Single and combined residue changes in a minibinder for a DUF192 domain-containing protein

The target is a DUF192 domain-containing protein from Thermanaerothrix; DUF marks a domain family of unknown function. The binder is an 89-residue helical minibinder.

Target sequence: MPLGIIQNLTRPLEIPLRVRVCSSYWERLRGLMFHPRLAPYEGILLVEPEEGRFQAAIHMLFMRFDIAVVWINRAGRVVDVRHARPWKGIYMPQQPASYILEIHPIHLSHFRVSDEVEITIL

Starting binder sequence: MVEELMKVEPDPKSIFEFAKKVSRKEWFDFLEDAKENPRKVFGDEEPVRGLMVERVEGLLELRDKFDEEELDSVKSQFFFTLKKVLLHQ

Predicted starting complex, target first:
Amino acid sequence: MPLGIIQNLTRPLEIPLRVRVCSSYWERLRGLMFHPRLAPYEGILLVEPEEGRFQAAIHMLFMRFDIAVVWINRAGRVVDVRHARPWKGIYMPQQPASYILEIHPIHLSHFRVSDEVEITIL
Amino acid sequence: MVEELMKVEPDPKSIFEFAKKVSRKEWFDFLEDAKENPRKVFGDEEPVRGLMVERVEGLLELRDKFDEEELDSVKSQFFFTLKKVLLHQ
Repeated sequence: MPLGIIQNLTRPLEIPLRVRVCSSYWERLRGLMFHPRLAPYEGILLVEPEEGRFQAAIHMLFMRFDIAVVWINRAGRVVDVRHARPWKGIYMPQQPASYILEIHPIHLSHFRVSDEVEITIL
Repeated sequence: MVEELMKVEPDPKSIFEFAKKVSRKEWFDFLEDAKENPRKVFGDEEPVRGLMVERVEGLLELRDKFDEEELDSVKSQFFFTLKKVLLHQ
């Protein structure tokens, strides 16, 4: 799995996020299930082949910790931000997305709808 | 159950309403069948089939851990995932 660097161009983070890029169907299907923890500036980036709402929706079965979920469209704009809790339900973005960023909840205040995000896949 | 799920609109509300209609008995009967006949339920593609079996086994281990409201959410999240798997083909 390649690494990605995430920066918010609208509201710059003190430290860019370092994420594992999940682009294959099975990588996206697995996600963070059964993971024991998430470091504050790490996470995963799910890359969907098509931009959509249902395709970008996520579940929280077998999650062991809360996450911040940031949906980003193909143009690099944030379209939705949610606090997702283990086992609680299906989270679907309000607008179509091509990228789903799953990161530590401390970043819930670091992203707002319409922010421009820079995604760099290494 | 799979045939009926395929007719459900691909959105969280519709999948949740479908899940509420599946009784506790029907749910666990389905999970047991999926564990015993995973190819029938999830298709042949690996590692996808294996990832779905892992979910089924985990949910069966947690049989008594959820009240009915929590179980509705758990069922809907599994059916959401299953619908995505079936649509992936």

The site on the target combines helical residues (Tyr25, Trp26, Leu29, Arg30, Phe54, Gln55) with two loop stretches, Met33 to Phe34 and Ala57 to Phe62, and a third loop running from Trp87 to Met92. It is largely nonpolar and aromatic, with positive charge at Arg30 and Lys88 and exposed backbone in the loops. In the starting design, binder helices 5 and 6 supply most of the contacts, helix 2 and two loop residues the rest. No binding was measured: both the structures and the effects described here are computed by a structure prediction model. Each variant is compared with the reference, meaning the best design up to that point.

1. The first variant combines three changes in the binder: Glu54 to Ser and Arg55 to Gln on helix 5, and Gln77 to Lys on helix 6. Predicted binding is strongly reduced, and the starting design remains the reference. In that design Glu54 lies against target Phe34, Arg55 bonds to the backbone of Leu29 and covers Met33 and Phe62, and Gln77 bonds to the backbone of Met60, Leu61 and Trp87. The model finds no reliable placement for the variant, so its new contacts cannot be read. A plausible factor is the positive charge of Lys77 in a spot filled by a neutral side chain, but the three changes are not separated.

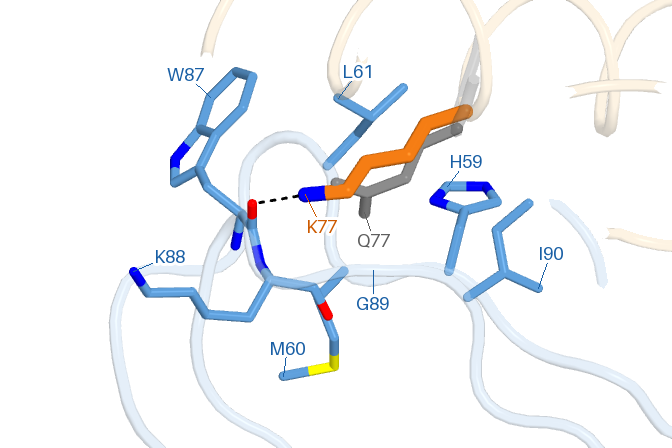
Close-up of the binder change Gln77 to Lys, with the old side chain in gray, the new one in orange and target residues His59, Met60, Leu61, Trp87, Lys88, Gly89 and Ile90 in blue. Throughout, dashed lines are the polar contacts of just the one model drawn; the text counts only contacts that most of the models share.

2. This variant carries Pro47 to Asn and Val48 to Ile on helix 5, with Ser73 to Asp on helix 6. The modelled interface improves, and the variant becomes the reference. Asn47 stays against target Trp26, as Pro47 does. Ile48 keeps Tyr25 but loses Leu29, while the unchanged Leu51 gains Arg30. Ser73 bonds to the backbone of Trp87 and Lys88; Asp73 bonds instead to the backbone of Gly89 and rests against Lys88. The opposite charges of Asp73 and Lys88 probably suit each other, though the gain belongs to the three changes together.

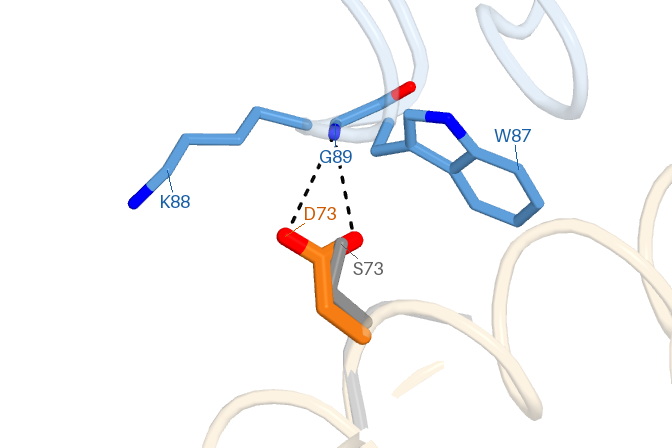
Close-up of the binder change Ser73 to Asp, with target residues Trp87, Lys88 and Gly89.

3. Here Phe66 becomes Tyr in a binder loop, and on helix 6 Val74 becomes Ala and Gln77 becomes Lys. The combination is predicted to destabilize the complex severely, so the reference stands. Before the changes, Phe66 covers target Trp87, Val74 sits against Leu61 and Trp87, and Gln77 holds the loop backbone. Afterwards the model offers no trustworthy pose. Ala74 is smaller than Val and likely covers less nonpolar surface, but how much each change contributes remains open.

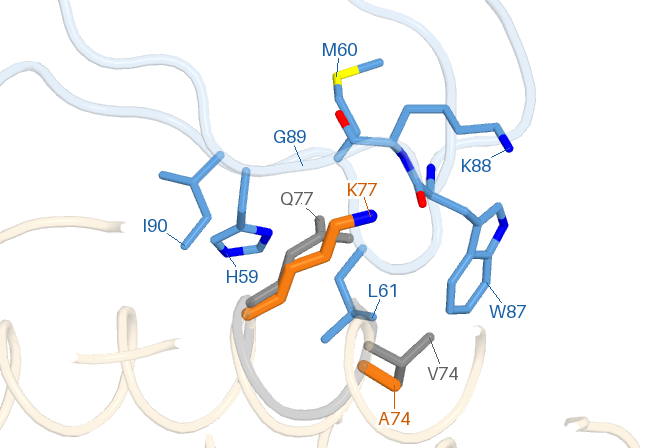
Close-up of the binder changes Gln77 to Lys and Val74 to Ala, with target residues His59, Met60, Leu61, Trp87, Lys88, Gly89 and Ile90.

4. Two helix 6 changes make up this variant: Thr81 to Val and Lys83 to Leu. Predicted binding is improved, and both changes pass into the reference. Thr81 forms a hydrogen bond with target His59; Val81 cannot, and lies against the same residue through nonpolar contact. Residue 83 only grazes Phe54 before and after. Elsewhere, binder Arg55 gains a hydrogen bond to His59. Perhaps the less polar surface suits this side of the site, but the pair is tested only together.

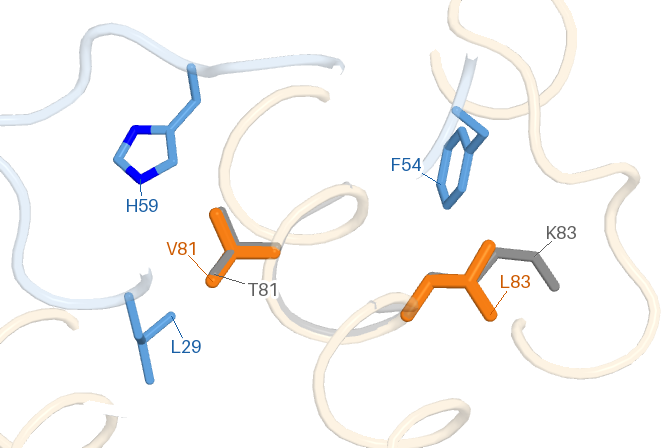
Close-up of the binder changes Thr81 to Val and Lys83 to Leu, with target residues Leu29, Phe54 and His59.

5. The next variant changes Leu51 to Val on helix 5, and Asp73 to Gln and His88 to Ile on helix 6. The modelled interface deteriorates sharply, and the reference is retained. Leu51 spans target Trp26, Leu29 and Arg30, whereas Val51 keeps only Leu29, in line with its smaller size. Gln73 loses the bond to the backbone of Gly89 and has only slight contact with the loop. Ile88 still meets Tyr25. Ile48 also loses Leu29, and the backbone of Lys84 loses its bond to Tyr25. The individual shares of the damage are unknown.

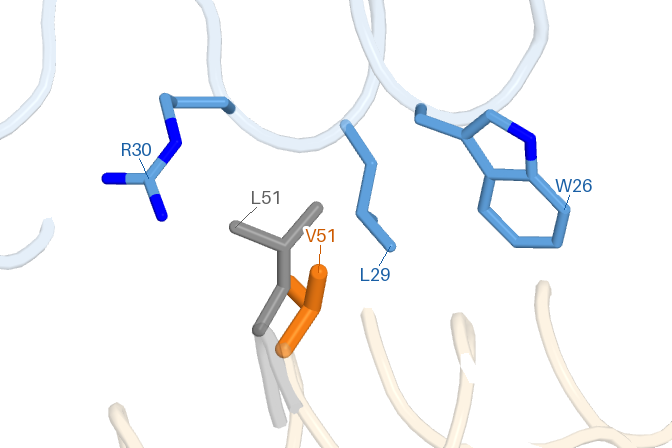
Close-up of the binder change Leu51 to Val, with target residues Trp26, Leu29 and Arg30.

6. Leu83 to Phe and His88 to Asp, both on helix 6, form this variant. Predicted binding is reduced, and neither change is kept. The contacts do not explain this: Phe83 makes fuller contact with target Phe54 than Leu83 does, and Asp88 remains against Tyr25, where His88 sits in the reference. Added contact at one residue evidently does not guarantee a better predicted complex.

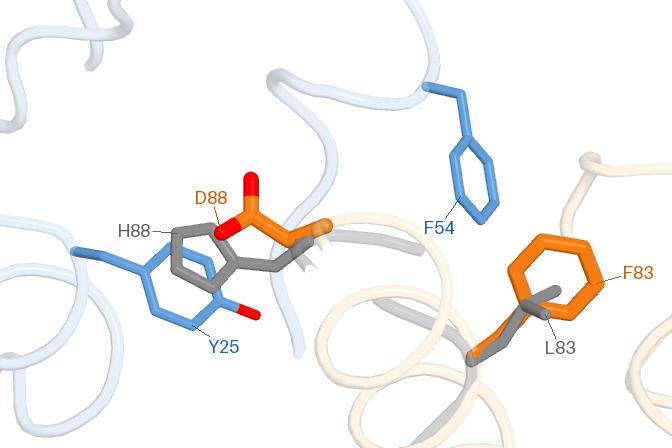
Close-up of the binder changes His88 to Asp and Leu83 to Phe, with target residues Tyr25 and Phe54.

7. This variant pairs Glu54 to Gln on helix 5 with Leu87 to Ile on helix 6. Predicted binding is essentially unchanged, and the reference stays in place. Gln54 lies against target Phe34 just as Glu54 does, and residue 87 has the same faint contact with Phe54 in either form. Both replacements are close in size to the originals, which probably accounts for the small effect.

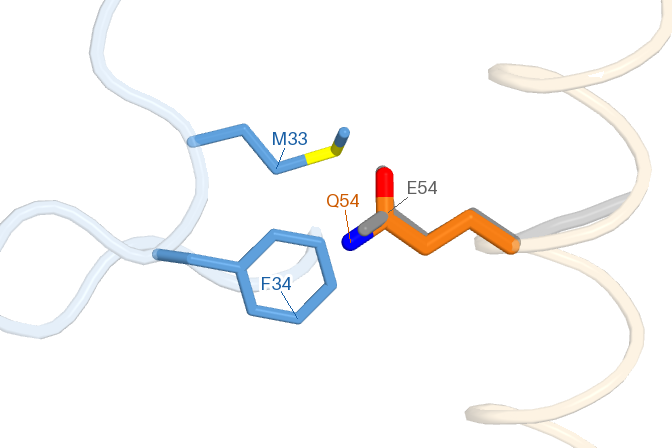
Close-up of the binder change Glu54 to Gln, with target residues Met33 and Phe34.

8. Three changes are combined here: Pro12 to Ile on helix 2, Arg55 to Asn on helix 5 and Phe66 to Met in the loop. The overall prediction is about level with the reference, which is not replaced. Ile12 keeps target Ile90 and Met92. The shorter Asn55 retains only Phe62, giving up Leu29, Met33 and the bonds to the Leu29 backbone and to His59. Met66 has no lasting contact, where Phe66 covers Trp87. Lys84 loses Phe54 and Gln55, while Gln77 gains Ile90. The polar bonds of Arg55 therefore appear dispensable, unless another change compensates for their loss.

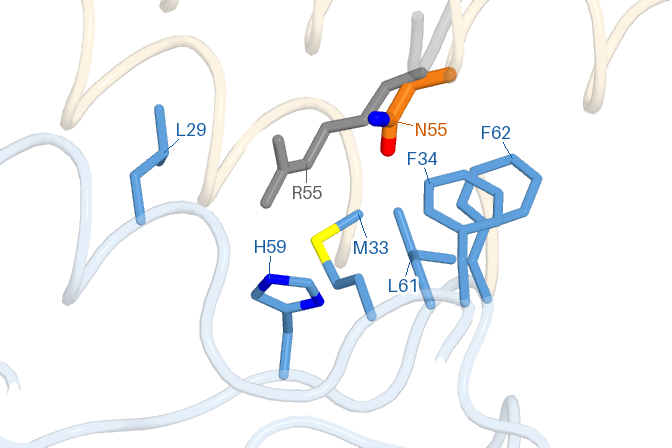
Close-up of the binder change Arg55 to Asn, with target residues Leu29, Met33, Phe34, His59, Leu61 and Phe62.

9. A single change, Asp33 to Glu on helix 3, defines this variant. Predicted binding is unchanged, and the reference continues as before. Neither side chain has a lasting contact with the target. The replacement keeps the negative charge and adds little length, so a neutral result is unsurprising.

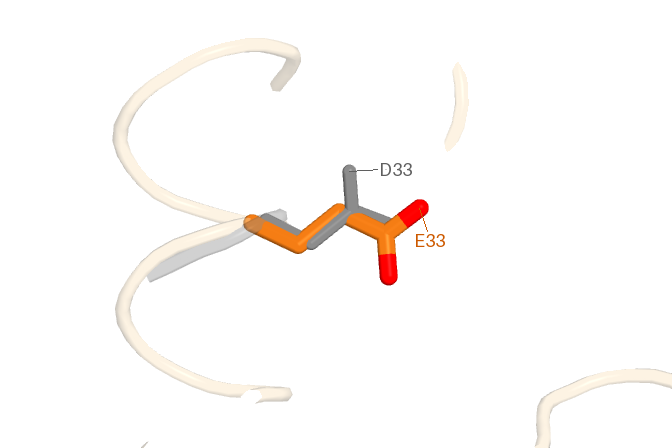
Close-up of the binder change Asp33 to Glu, with no target residue close enough to be drawn.

10. Gln77 to Tyr, on helix 6, is tested alone. Predicted binding falls drastically, and the reference keeps Gln77. That residue touches target His59, Leu61 and Gly89, and its side chain bonds to the backbone of Met60, Leu61 and Trp87. With Tyr77 the model no longer gives a dependable pose. The larger aromatic ring is probably hard to fit in this closely surrounded position. Because nothing else differs, the loss can be assigned to residue 77.

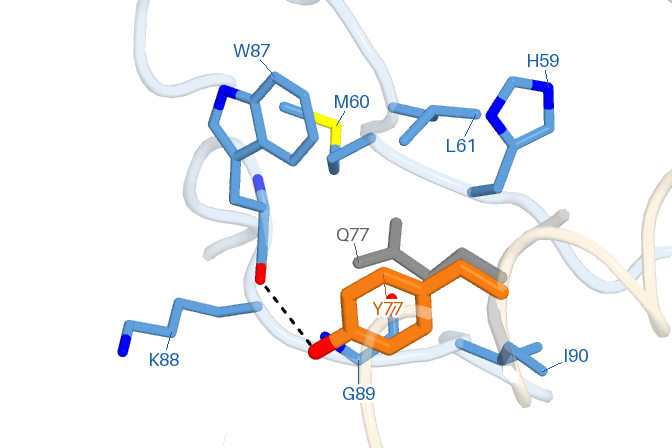
Close-up of the binder change Gln77 to Tyr, with target residues His59, Met60, Leu61, Trp87, Lys88, Gly89 and Ile90.

11. In this variant Asp11 becomes Pro and Phe66 becomes Met, both in loops, while Leu51 becomes Met on helix 5. The complex is predicted to be strongly destabilized, and the reference is unaltered. Met51 keeps target Trp26, Leu29 and Arg30. Pro11 loses a marginal contact with Phe54, and Met66 loses Trp87. Around them, Ile15 gives up Phe54, and both Ile48 and Arg55 give up Leu29. Losing the Phe66 contact is probably not sufficient by itself, since variant 8 shares that loss without a decline; the contacts do not settle the cause.

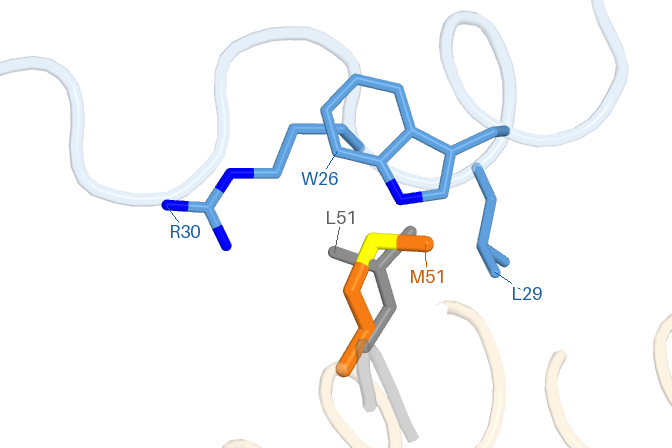
Close-up of the binder change Leu51 to Met, with target residues Trp26, Leu29 and Arg30.

12. Leu51 to Phe on helix 5 is joined by Gln77 to Phe and Phe78 to Thr on helix 6. Predicted binding is again greatly reduced, and the reference remains. In the reference, Leu51 covers target Trp26, Leu29 and Arg30, Gln77 holds the loop backbone, and Phe78 lightly touches Leu61. No credible pose is produced for the variant. Phe77 cannot form the side-chain hydrogen bonds of Gln77, a likely contributor, although the other two changes may also matter.

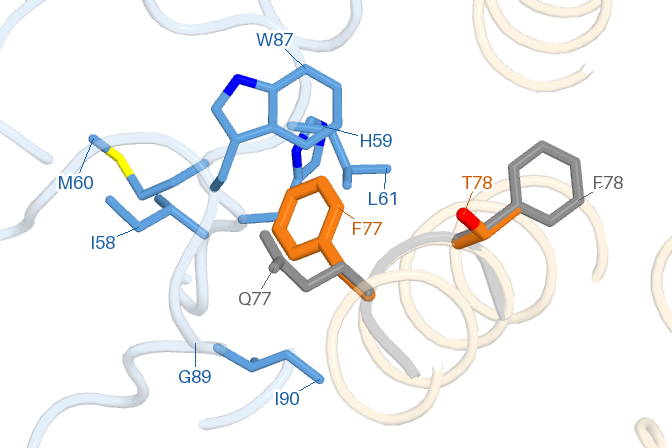
Close-up of the binder changes Gln77 to Phe and Phe78 to Thr, with the variant laid onto the earlier design's pose and target residues Ile58, His59, Met60, Leu61, Trp87, Gly89 and Ile90.

13. Glu61 to Asp, on helix 5, is the only change in this variant. Predicted binding is effectively the same, and the reference is kept. Residue 61 makes no lasting contact with the target in either form. Ile48 loses its contact with target Leu29, yet the overall prediction hardly moves. The shared negative charge and the distance from the interface are consistent with that.

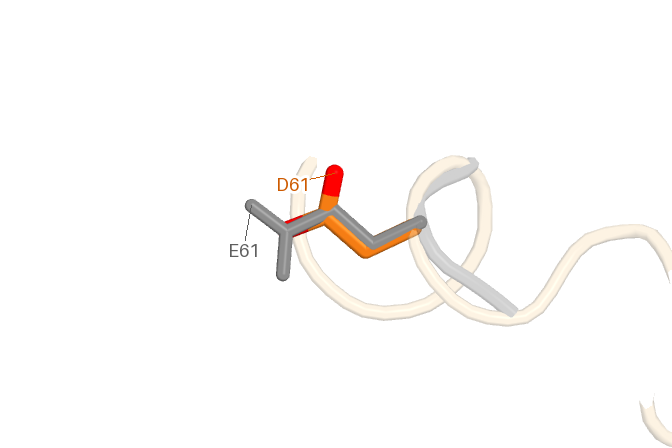
Close-up of the binder change Glu61 to Asp, with no target residue close enough to be drawn.

14. This variant brings together Pro10 to Tyr in a loop, Pro12 to Ala on helix 2 and Ile48 to Leu on helix 5. The modelled interface deteriorates severely, leaving the reference in force. Tyr10 still lies against target Phe54. Ala12 keeps Ile90 but drops Met92, and Leu48 only skims Tyr25 and Leu29, which Ile48 covers well. Leu51 loses Arg30, Arg55 loses its bond to His59, and Lys84 loses Gln55. Thinner nonpolar contact at 12 and 48 may contribute, without showing which change dominates.

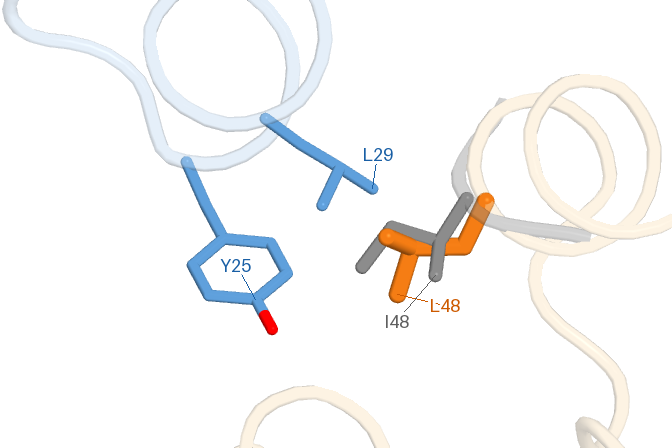
Close-up of the binder change Ile48 to Leu, with target residues Tyr25 and Leu29.

15. Leu51 to Met and Leu59 to Glu, both on helix 5, are combined. Predicted binding drops heavily, and the reference is not displaced. Leu51 covers target Trp26, Leu29 and Arg30, and Leu59 lies against Phe62; the variant has no reliable pose from which to read replacements. A charged Glu beside aromatic Phe62 is a plausible problem, though Met51 is present too.

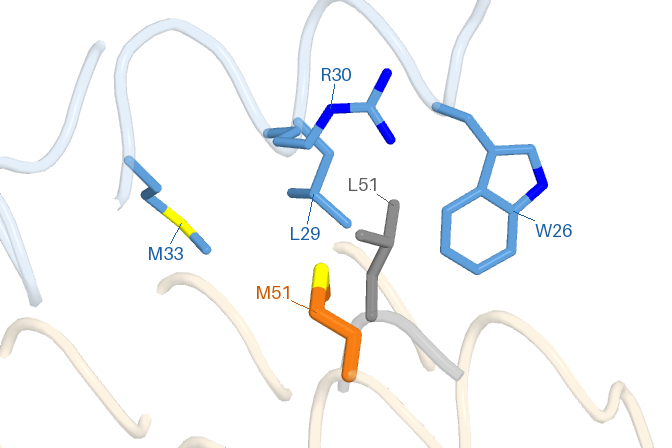
Close-up of the binder change Leu51 to Met, with target residues Trp26, Leu29, Arg30 and Met33.

16. Arg55 to Met, on helix 5, is made alone. Predicted binding is improved, and the variant becomes the reference. Arg55 bonds to the backbone of target Leu29 and to His59, and touches Leu29, Met33 and Phe62. Met55 gives up both bonds and Leu29, keeps Met33 and Phe62, and gains Leu61. Lys84 also loses contact with Gln55 and a bond to the backbone of Ala57. An uncharged, nonpolar side chain probably suits these nonpolar neighbors better, and here the gain does belong to residue 55.

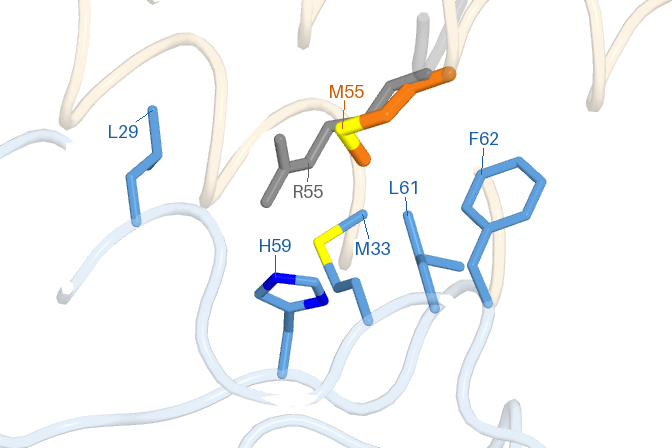
Close-up of the binder change Arg55 to Met, with target residues Leu29, Met33, His59, Leu61 and Phe62.

The last variant is the best design overall. It differs from the start by Pro47 to Asn, Val48 to Ile, Arg55 to Met, Ser73 to Asp, Thr81 to Val and Lys83 to Leu, and its predicted binding is far better than that of the starting design.

Final binder sequence: MVEELMKVEPDPKSIFEFAKKVSRKEWFDFLEDAKENPRKVFGDEENIRGLMVEMVEGLLELRDKFDEEELDDVKSQFFFVLLKVLLHQ

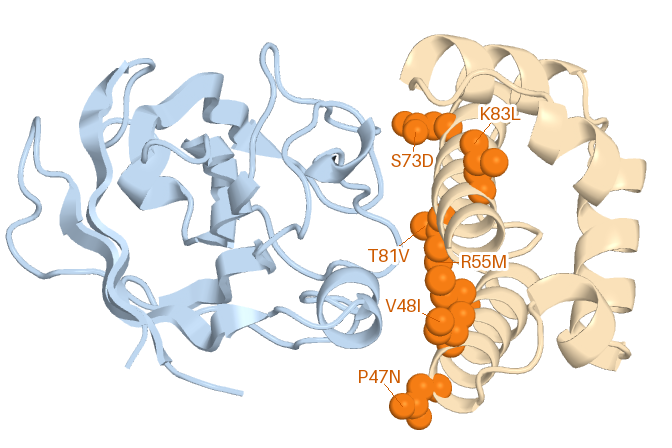
The whole final complex, with the target in pale blue, the binder in pale orange and the side chains that differ from the start as orange spheres.

Taken together, the predictions favor a binder that covers the nonpolar surface of this target while holding its loop backbone at a few points. The clearest requirement is Gln at binder position 77, which reaches His59 to Leu61, Trp87 and Gly89. Tyr alone is strongly unfavorable there, and Lys and Phe appear only in combinations that also fail. Position 55 favors nonpolar Met against Met33, Leu61 and Phe62; the hydrogen bonds of Arg are not essential in the model.

Other lessons are less certain because changes came together. Leu51 serves Leu29 and Arg30, and every combination replacing it with Val, Met or Phe fares much worse, yet none tests it alone. A nonpolar residue also looks sensible at position 59, facing Phe62 and Trp87, and at position 48, where Ile covers Tyr25 and Leu29. Asp73 suits Lys88 and the Gly89 backbone: it arrives with an improvement, and its replacement by Gln accompanies a decline. Val81 beside His59 is likewise part of an improved pair.

Phe80 spans Phe54, Ala57 to His59 and Ile90 in the final model, but is never varied, so its importance is inferred from contact alone. At position 54, Gln does about as well as Glu in its combination, even though Glu54 forms a salt bridge with Arg30 in the final model. Conservative changes at positions 33 and 61, away from the target, have little predicted effect. The main things to avoid are bulky replacements for Gln77 and, more tentatively, charge facing Phe62 or smaller side chains where nonpolar cover is needed.